# Shaping a nanobody against a DUF3717 domain-containing protein

The target was a DUF3717 domain-containing protein from the Rhizobium/Agrobacterium group.

Target sequence: MRPFLETSFGPTELEIIEAVLNHWRNQHAVPKESPDADIAAAVMINLFREGYQTIPELRRAAAEHKALSELVP

Starting nanobody, numbered sequentially along the chain: EVQLVESGGGLVQAGGSLRLSCAASGFTFDDYLMDWYRQAPGKQRVVVASIGIFGLVYYSNSVKGRFTISRDNAKNTVYLQMNSLKPEDTAVYYCAAKDGDEVGSDDHYWGQGTQVTVSS

Backbone model:
Amino acid sequence: MRPFLETSFGPTELEIIEAVLNHWRNQHAVPKESPDADIAAAVMINLFREGYQTIPELRRAAAEHKALSELVP
Amino acid sequence: EVQLVESGGGLVQAGGSLRLSCAASGFTFDDYLMDWYRQAPGKQRVVVASIGIFGLVYYSNSVKGRFTISRDNAKNTVYLQMNSLKPEDTAVYYCAAKDGDEVGSDDHYWGQGTQVTVSS
């Protein structure tokens, strides 16, 4: 992933986002360093800002997100 | 054995620049979130910048626009480029690593710290 995506979140919030992203990419066999992972990271940052700020909330919101479902078959 | 070894600290004039490095060994570097913390005299240790496994970065408001965190997974090294340094940036700077899959854990690996002193 280059360049790095800047967030306004602290390390705890970054951990939550990355844990959900890692779970999502493993579930869909998406490589860690890939354009799809970059897009998913951006989507999850936005969902976190919208208020989905726990692992269950963010994971559910990501599973329902149209842009993420269109990235993977 | 886990080791985090910071380098690059020192004395610098206000407005100057320093680049800190943290060389890591003893764990799978690519799977860890890497942080820079600092502790000013009489203050609590606080996060300055973080870089995640997927390249998400965080900066505290006090350093945003002046500091840049980066990582080189091939060299197991995280960097902090510090520009436009101010006397309030004077602190011991610590490298820290946390397993990206252990959310909510207090388990960090810590370096020994490197002193940064910014004179006016």
């Amino acid at each position: 992933m280059r360049p790095f995506l800047e967030t306004s979140f602290g390390p705890t919030e970054l951990e939550i986002i990355e844990a959900v992203l890692n779970h999502w990419r493993n579930q869909h066999a998406v490589p860690k360093e890939s354009p799809d992972a970059d897009i998913a990271a951006a989507v999850m940052i936005n969902l976190f800002r919208e208020g989905y700020q726990t692992i269950p909330e963010l994971r559910r919101a990501a599973a329902e997100h149209k842009a993420l479902s269109e990235l993977v078959p | 054995e886990v080791q985090l070894v910071e380098s690059g600290g020192g004395l610098v004039q206000a407005g100057g620049s320093l680049r800190l490095s943290c060389a890591a060994s003893g764990f799978t570097f690519d799977d860890y979130l890497m942080d820079w913390y600092r502790q000013a005299p009489g203050k609590q240790r606080v996060v300055v910048a973080s870089i995640g496994i997927f390249g998400l970065v965080y900066y505290s408001n006090s350093v945003k626009g002046r500091f840049t965190i980066s990582r080189d997974n091939a060299k197991n090294t995280v960097y902090l480029q510090m520009n436009s340094l101010k006397p309030e940036d004077t602190a011991v700077y610590y490298c820290a690593a946390k397993d990206g899959d252990e959310v909510g854990s207090d388990d960090h690996y810590w370096g020994q710290g490197t002193q940064v002193t910014v004179s006016s």

Every structure and binding verdict here came from prediction, not measurement.

## CDR1 and CDR2 around the target's Leu14

We begin with L33I and G55S, with which the target was predicted to be held about equally tightly. In CDR1, Ile33 rested on the target's Leu14 and Glu15, just as leucine had. In CDR2, Ser55 gave up glycine's backbone hydrogen bond to target Leu5 and only grazed Glu18. The starting design remained the template, our running best.

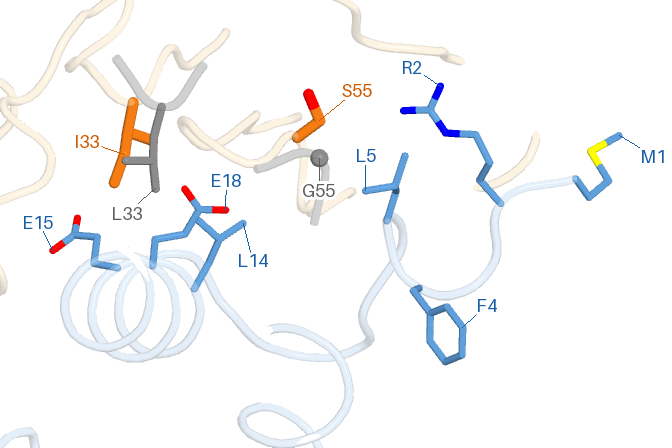
L33I and G55S near target Leu5, Leu14, Glu15 and Glu18, with old side chains gray, new ones orange and target residues blue. In every panel, a dashed line is a polar contact in that particular model; a bond that most other predictions lack is treated as absent in the text.

The variant with L56M and V57H brought a loss in predicted affinity. The binder's Leu56 had nestled among target Leu5, Leu14, Ile17, Glu18 and Ile45, a largely oily patch, while its Val57 had paired backbones with target Leu5 and Thr7. The variant could not be placed reliably, so either swap might have disturbed that fit.

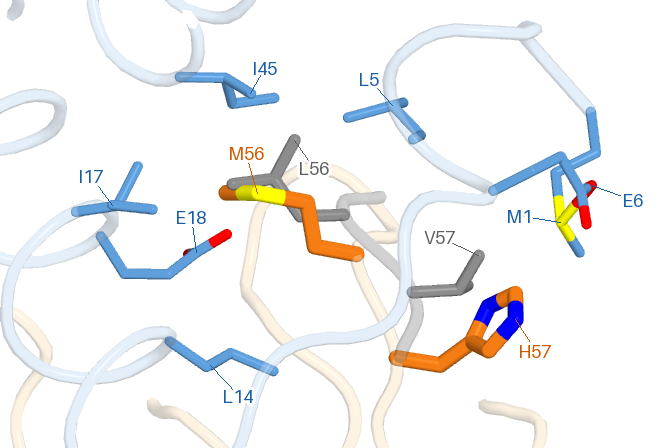
L56M and V57H beside target Leu5, Glu6, Leu14, Ile17 and Ile45.

## Along the target helix bearing Glu18 and Asn22

Once G100V and D106R were introduced, the nanobody became a tighter predicted binder. In CDR3, Gly100 had hardly reached target Ala19, whereas Val100 lay against Glu18 and Asn22. Even polar residues offer carbon surfaces that a small hydrophobic group can cover. Binder position 106 had no lasting contact before or after, though arginine may have suited this acidic target's overall charge. Both swaps entered the template.

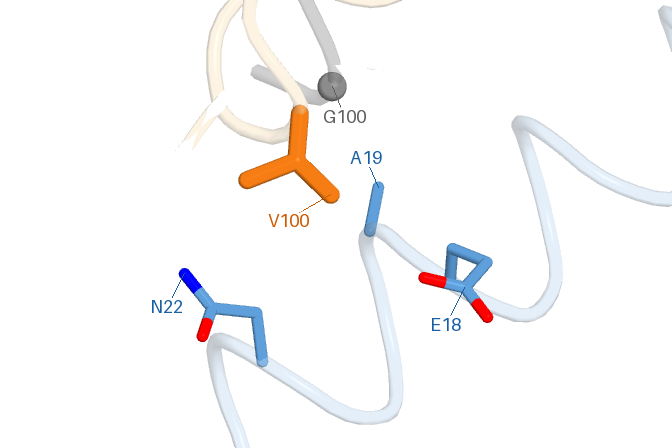
G100V beside target Glu18, Ala19 and Asn22.

Next came S50L with F54Q: a worse binder, by prediction. Phe54 had spread across the target's Glu18, Leu21, Asn22, Arg25 and Lys32. Glutamine kept the backbone bond to Glu18 and added a bond to the Lys32 backbone, but of that packing only Leu21 remained. Leu50 gained contact with target Pro11 and Glu15, so losing the broad ring seemed the likelier cost.

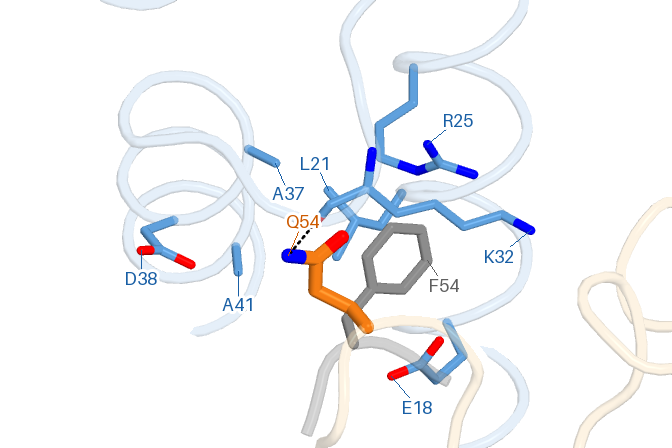
F54Q among target Glu18, Leu21, Arg25 and Lys32.

Given V100H and E102L, the nanobody was expected to bind far worse. The swaps removed the valine that lay on target Glu18 and Asn22, along with a glutamate that had no stable partner. No trustworthy arrangement of the complex emerged, so I cannot say what the new side chains did.

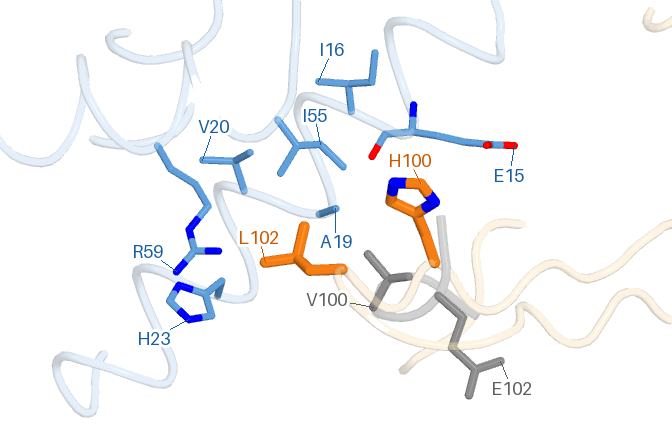
V100H and E102L near target Glu15, Ile16, Ala19 and Ile55.

Predicted binding after G52K and V57Y deteriorated sharply. The binder's Gly52 had sat just within reach of target Leu14 and Glu18, and in this template its Val57 leaned on target Phe4. Both swaps added bulk, so crowding was plausible, but there was no dependable structure to confirm it.

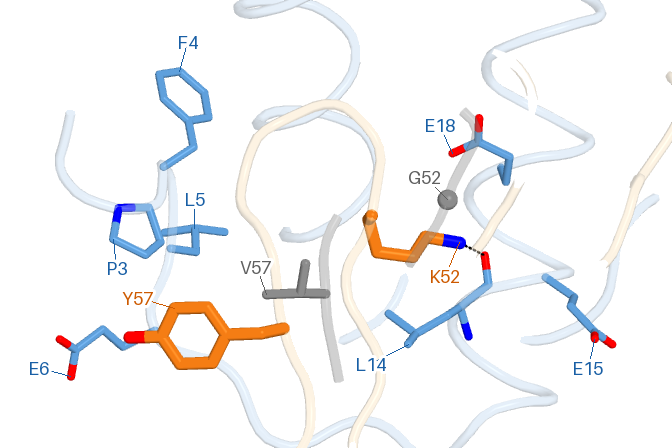
G52K and V57Y near target Phe4, Leu5, Leu14 and Glu18.

With L33Y and I53L adopted, the target was predicted to be held more weakly. Leu33 had touched target Glu15 and Glu18; tyrosine lay on Leu14 and Glu15 and hydrogen-bonded to the Pro11 backbone. Leu53 preserved isoleucine's contacts with target Glu18 and Asn22 but lost Lys32. Notice that a new hydrogen bond did not guarantee a better design.

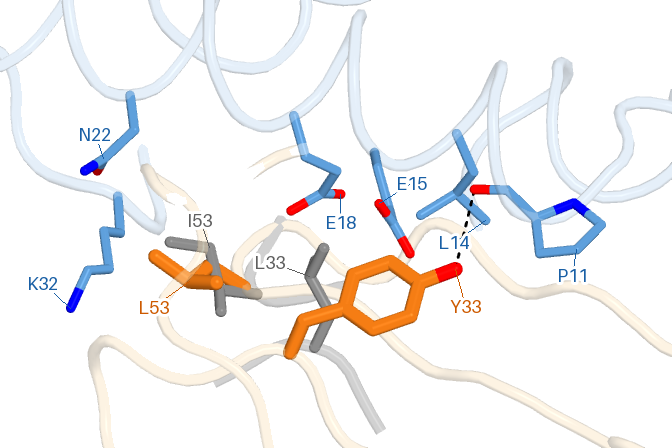
L33Y and I53L with target Pro11, Leu14, Glu15, Glu18, Asn22 and Lys32.

The variant with G52D and G55F brought a large loss in predicted affinity. Both glycines had only skimmed the target, each near its Glu18. An aspartate there could have repelled that glutamate, or the loop may have needed glycine's flexibility at position 52. Without a reliable placement, these stayed guesses.

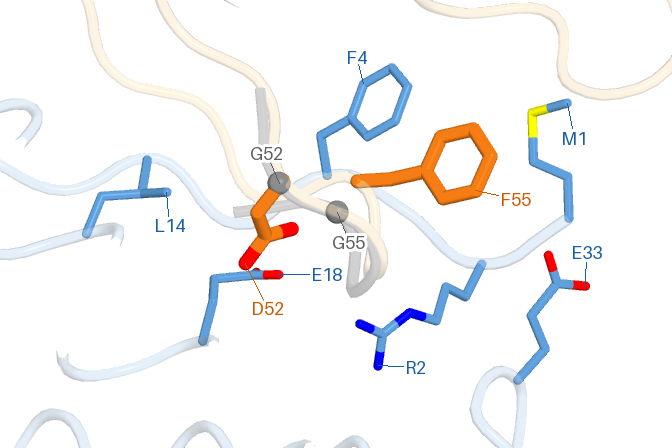
G52D and G55F, laid onto the template's pose, near target Arg2, Phe4, Leu14 and Glu18.

Once D30E and L56N were introduced, the nanobody became a much weaker predicted binder. Asp30 had bonded to target Lys32 through its backbone, which glutamate could in principle also do. Asn56, however, put a polar amide where leucine had met target Leu5, Leu14, Ile17 and Ile45. I suspect that mismatch, although the modelled complex was too uncertain to show it.

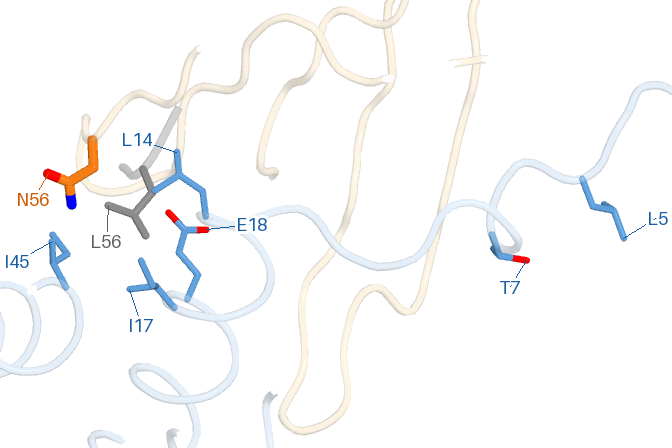
L56N among target Leu5, Leu14, Ile17 and Ile45.

Then V100P with H108R: a worse binder in the prediction. Pro100 merely brushed the target helix that valine had rested on, and the binder's neighbouring Asp101 lost its hydrogen bond to target Asn22. Arg108 formed a salt bridge to target Glu15 where histidine had no regular partner, but the pair still fell short.

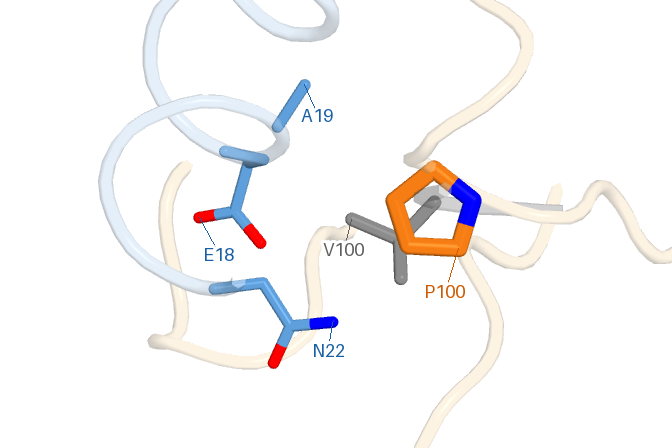
V100P beside target Glu18, Ala19 and Asn22.

Given L33I and V100Q, the nanobody was expected to bind worse. Gln100 hydrogen-bonded to target Asn22 but surrendered valine's contact with Glu18, while Ile33 met target Leu14 and Glu15 in place of Glu15 and Glu18. Since L33I had been tolerated in an earlier pairing, suspicion fell more on the glutamine.

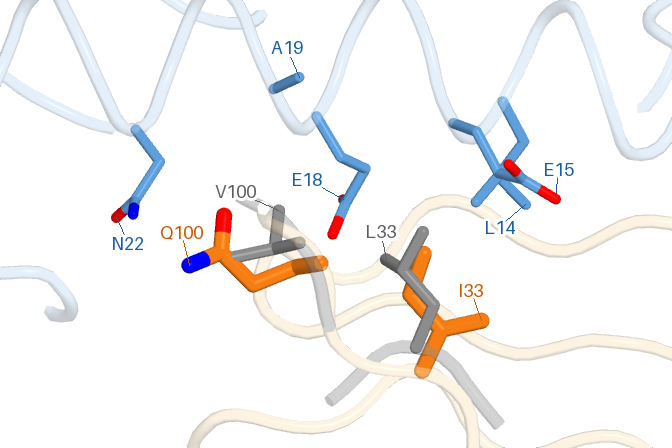
L33I and V100Q with target Leu14, Glu15, Glu18 and Asn22.

## CDR2 and the target's N-terminal loop

Predicted binding after G55R and Y59L improved. Where Gly55 had made only glancing contact, Arg55 lay against target Arg2 and Phe4, paired backbones with Leu5 and formed a salt bridge with Asp38. Those gains perhaps outweighed the like charge of Arg2. Leu59 just grazed target Glu6, replacing a tyrosine without a steady contact. Both swaps were carried forward.

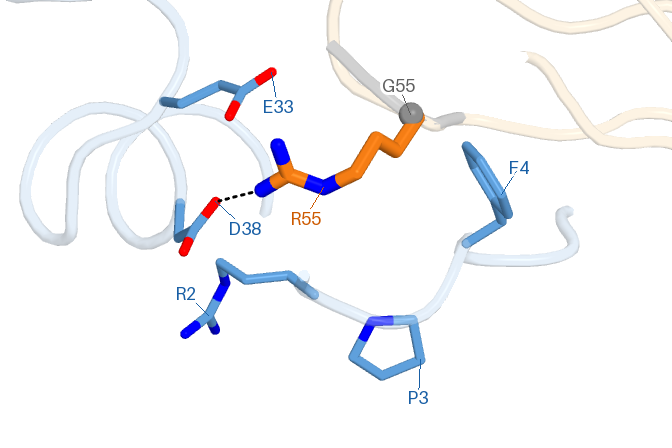
G55R beside target Arg2, Phe4, Glu33 and Asp38.

With L59Y and D107P adopted, the target was predicted to be held more tightly still, and this became the template. Neither the restored Tyr59 nor Pro107 engaged the target consistently, so their own contacts did not explain the gain. Elsewhere, the binder's Arg55 left target Arg2 and gained a salt bridge to Glu33, while its Val103 reached target Ile16 and its Gly104 bonded to target Glu15. Proline may have steadied CDR3.

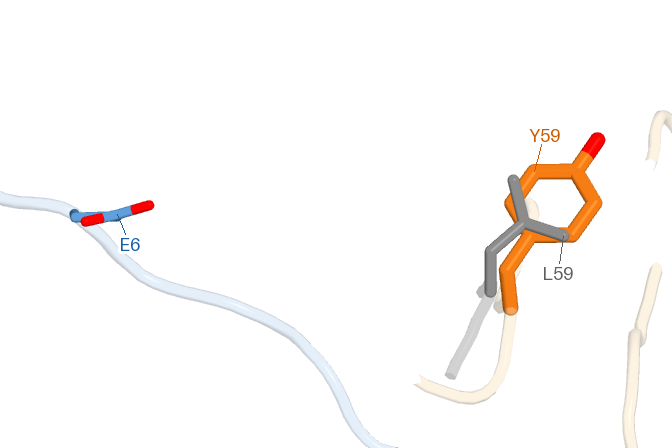
L59Y near target Glu6.

The variant with L33Q and H108E brought a gain in predicted affinity and became the template. Gln33 touched target Leu14 and Glu15 more lightly than leucine had, and binder position 108 remained without a partner. The new contacts appeared in CDR2: Leu56 traded target Ile45 for Phe4 and Phe9, and Val57 paired backbones with target Phe9. How the swaps produced that shift was unclear.

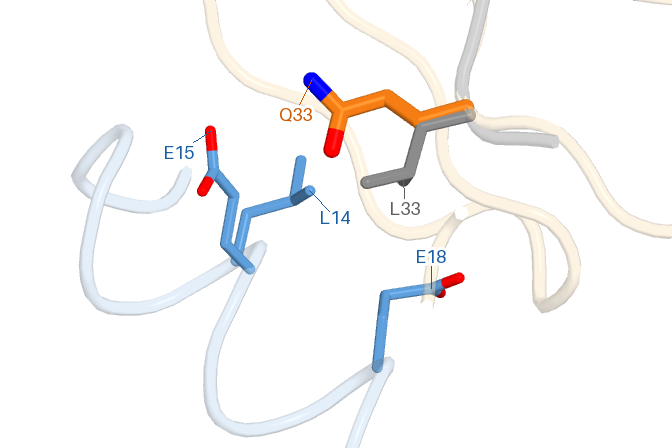
L33Q beside target Leu14, Glu15 and Glu18.

## CDR2 and CDR3 across the helix and its flanking loops

Once R55K and V100Y were introduced, the nanobody became a far weaker predicted binder. Lys55 kept the salt bridge to target Glu33 but lost Leu5. Tyr100 covered target Glu15, Glu18 and Ala19 and hydrogen-bonded to Glu18, yet abandoned Asn22. Meanwhile, the binder's Leu56 and Val57 lost their recent contacts with the target's N-terminal loop, perhaps because the larger ring shifted the fit.

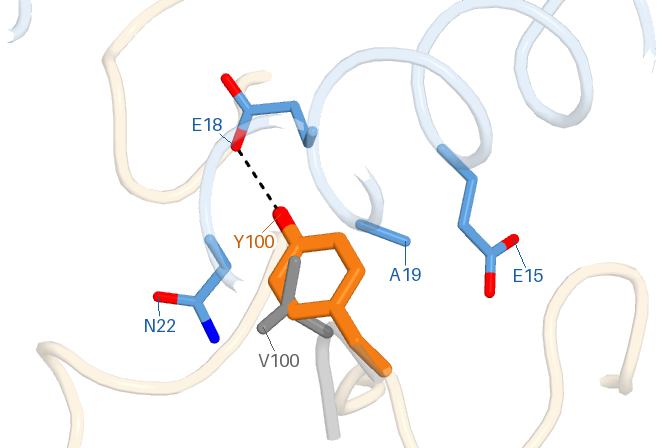
V100Y with target Glu15, Glu18, Ala19 and Asn22.

Next, F54I with V100T: a far worse binder, as computed. Isoleucine removed the ring that had spanned target Leu21, Arg25 and their neighbours. Threonine kept valine's shape but added a hydroxyl at the position facing target Glu18 and Asn22. No credible complex emerged to help separate the two effects.

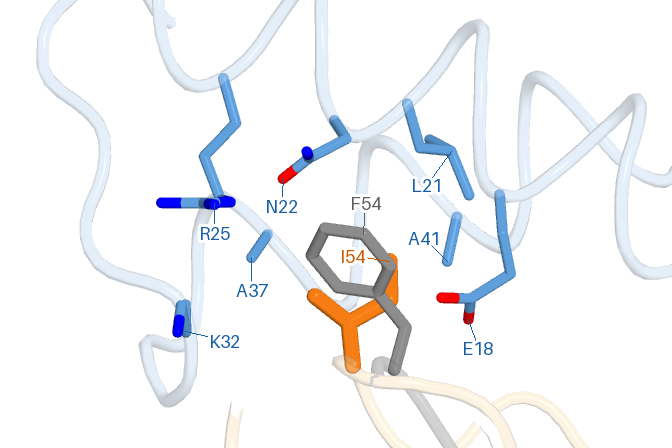
F54I among target Glu18, Leu21, Asn22, Arg25 and Lys32.

Given R55K and V57F, the nanobody was expected to bind about the same, and the template stood. Lys55 again retained the bridge to target Glu33. Phe57 kept the backbone bond to target Phe9 and added contact from Leu5 through Ser8, with no net benefit. Seeing lysine tolerated here suggested that Tyr100 had driven the earlier large loss, unless Phe57 was masking a cost.

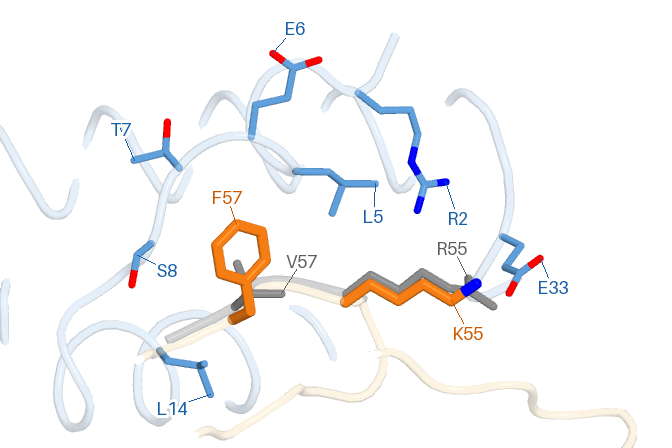
R55K and V57F near target Leu5, Glu6, Thr7, Ser8 and Glu33.

Predicted binding after K98T and D101E deteriorated greatly. Short, neutral Thr98 could not reproduce lysine's salt bridge to target Glu15. Glu101 kept aspartate's charge but, being a carbon longer, apparently no longer fitted the hydrogen bond to target Asn22. Both polar links went together, so their separate worth remained unknown.

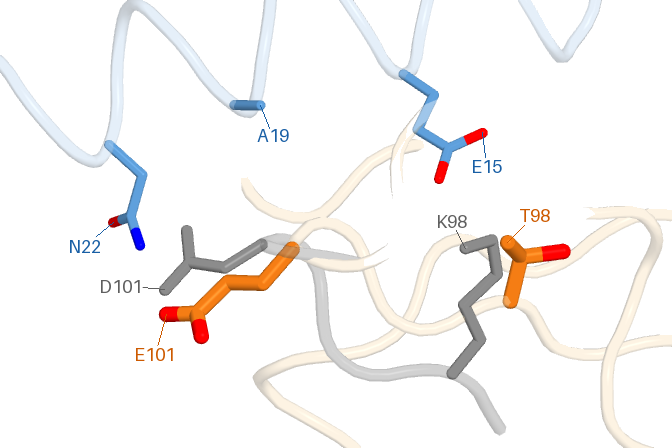
K98T and D101E beside target Glu15, Ala19 and Asn22.

## The interface as a whole

The best design carried L33Q, G55R, G100V, D106R, D107P and H108E. It was predicted to bind far better than the starting nanobody, and its interface was modelled with confidence.

Final sequence: EVQLVESGGGLVQAGGSLRLSCAASGFTFDDYQMDWYRQAPGKQRVVVASIGIFRLVYYSNSVKGRFTISRDNAKNTVYLQMNSLKPEDTAVYYCAAKDVDEVGSRPEYWGQGTQVTVSS

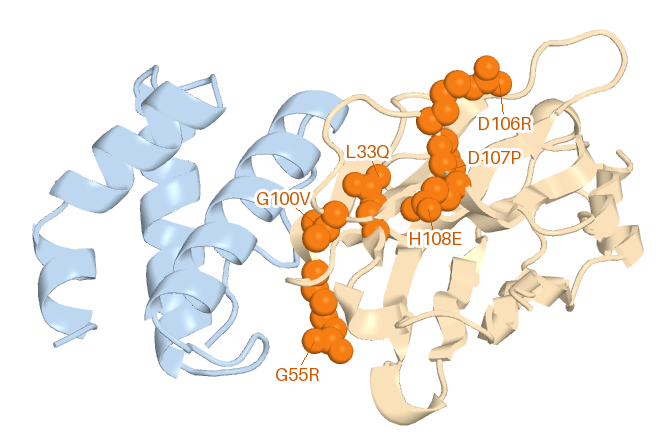
The final complex, with the target pale blue, the binder pale orange and side chains that differ from the start as orange spheres.

So what did this target want? Every swap came with a partner, so preferences at single positions were inferences.

In CDR2, the predictions favored an aromatic Phe54 across the target helix and a hydrophobic Leu56 against target Phe4, Phe9, Leu14 and Ile17. They favored a long, positive side chain at binder position 55, within reach of target Glu33. At binder position 57, valine or phenylalanine supported backbone pairing with the target's N-terminal loop.

In CDR3, they favored Lys98 opposite target Glu15, the short Asp101 at target Asn22, and a compact, nonpolar Val100 on target Glu18 and Asn22. In CDR1, the binder's Asp31 supplied a salt bridge to target Lys32 but was never varied, while its position 33 did not need close packing.

The predictions disfavored variants that put long or charged side chains at the binder's Gly52, replaced its Phe54 or Leu56, or exchanged its Val100 for proline or something larger or more polar. Extra hydrogen bonds and salt bridges did not rescue designs that gave up that close fit along the helix.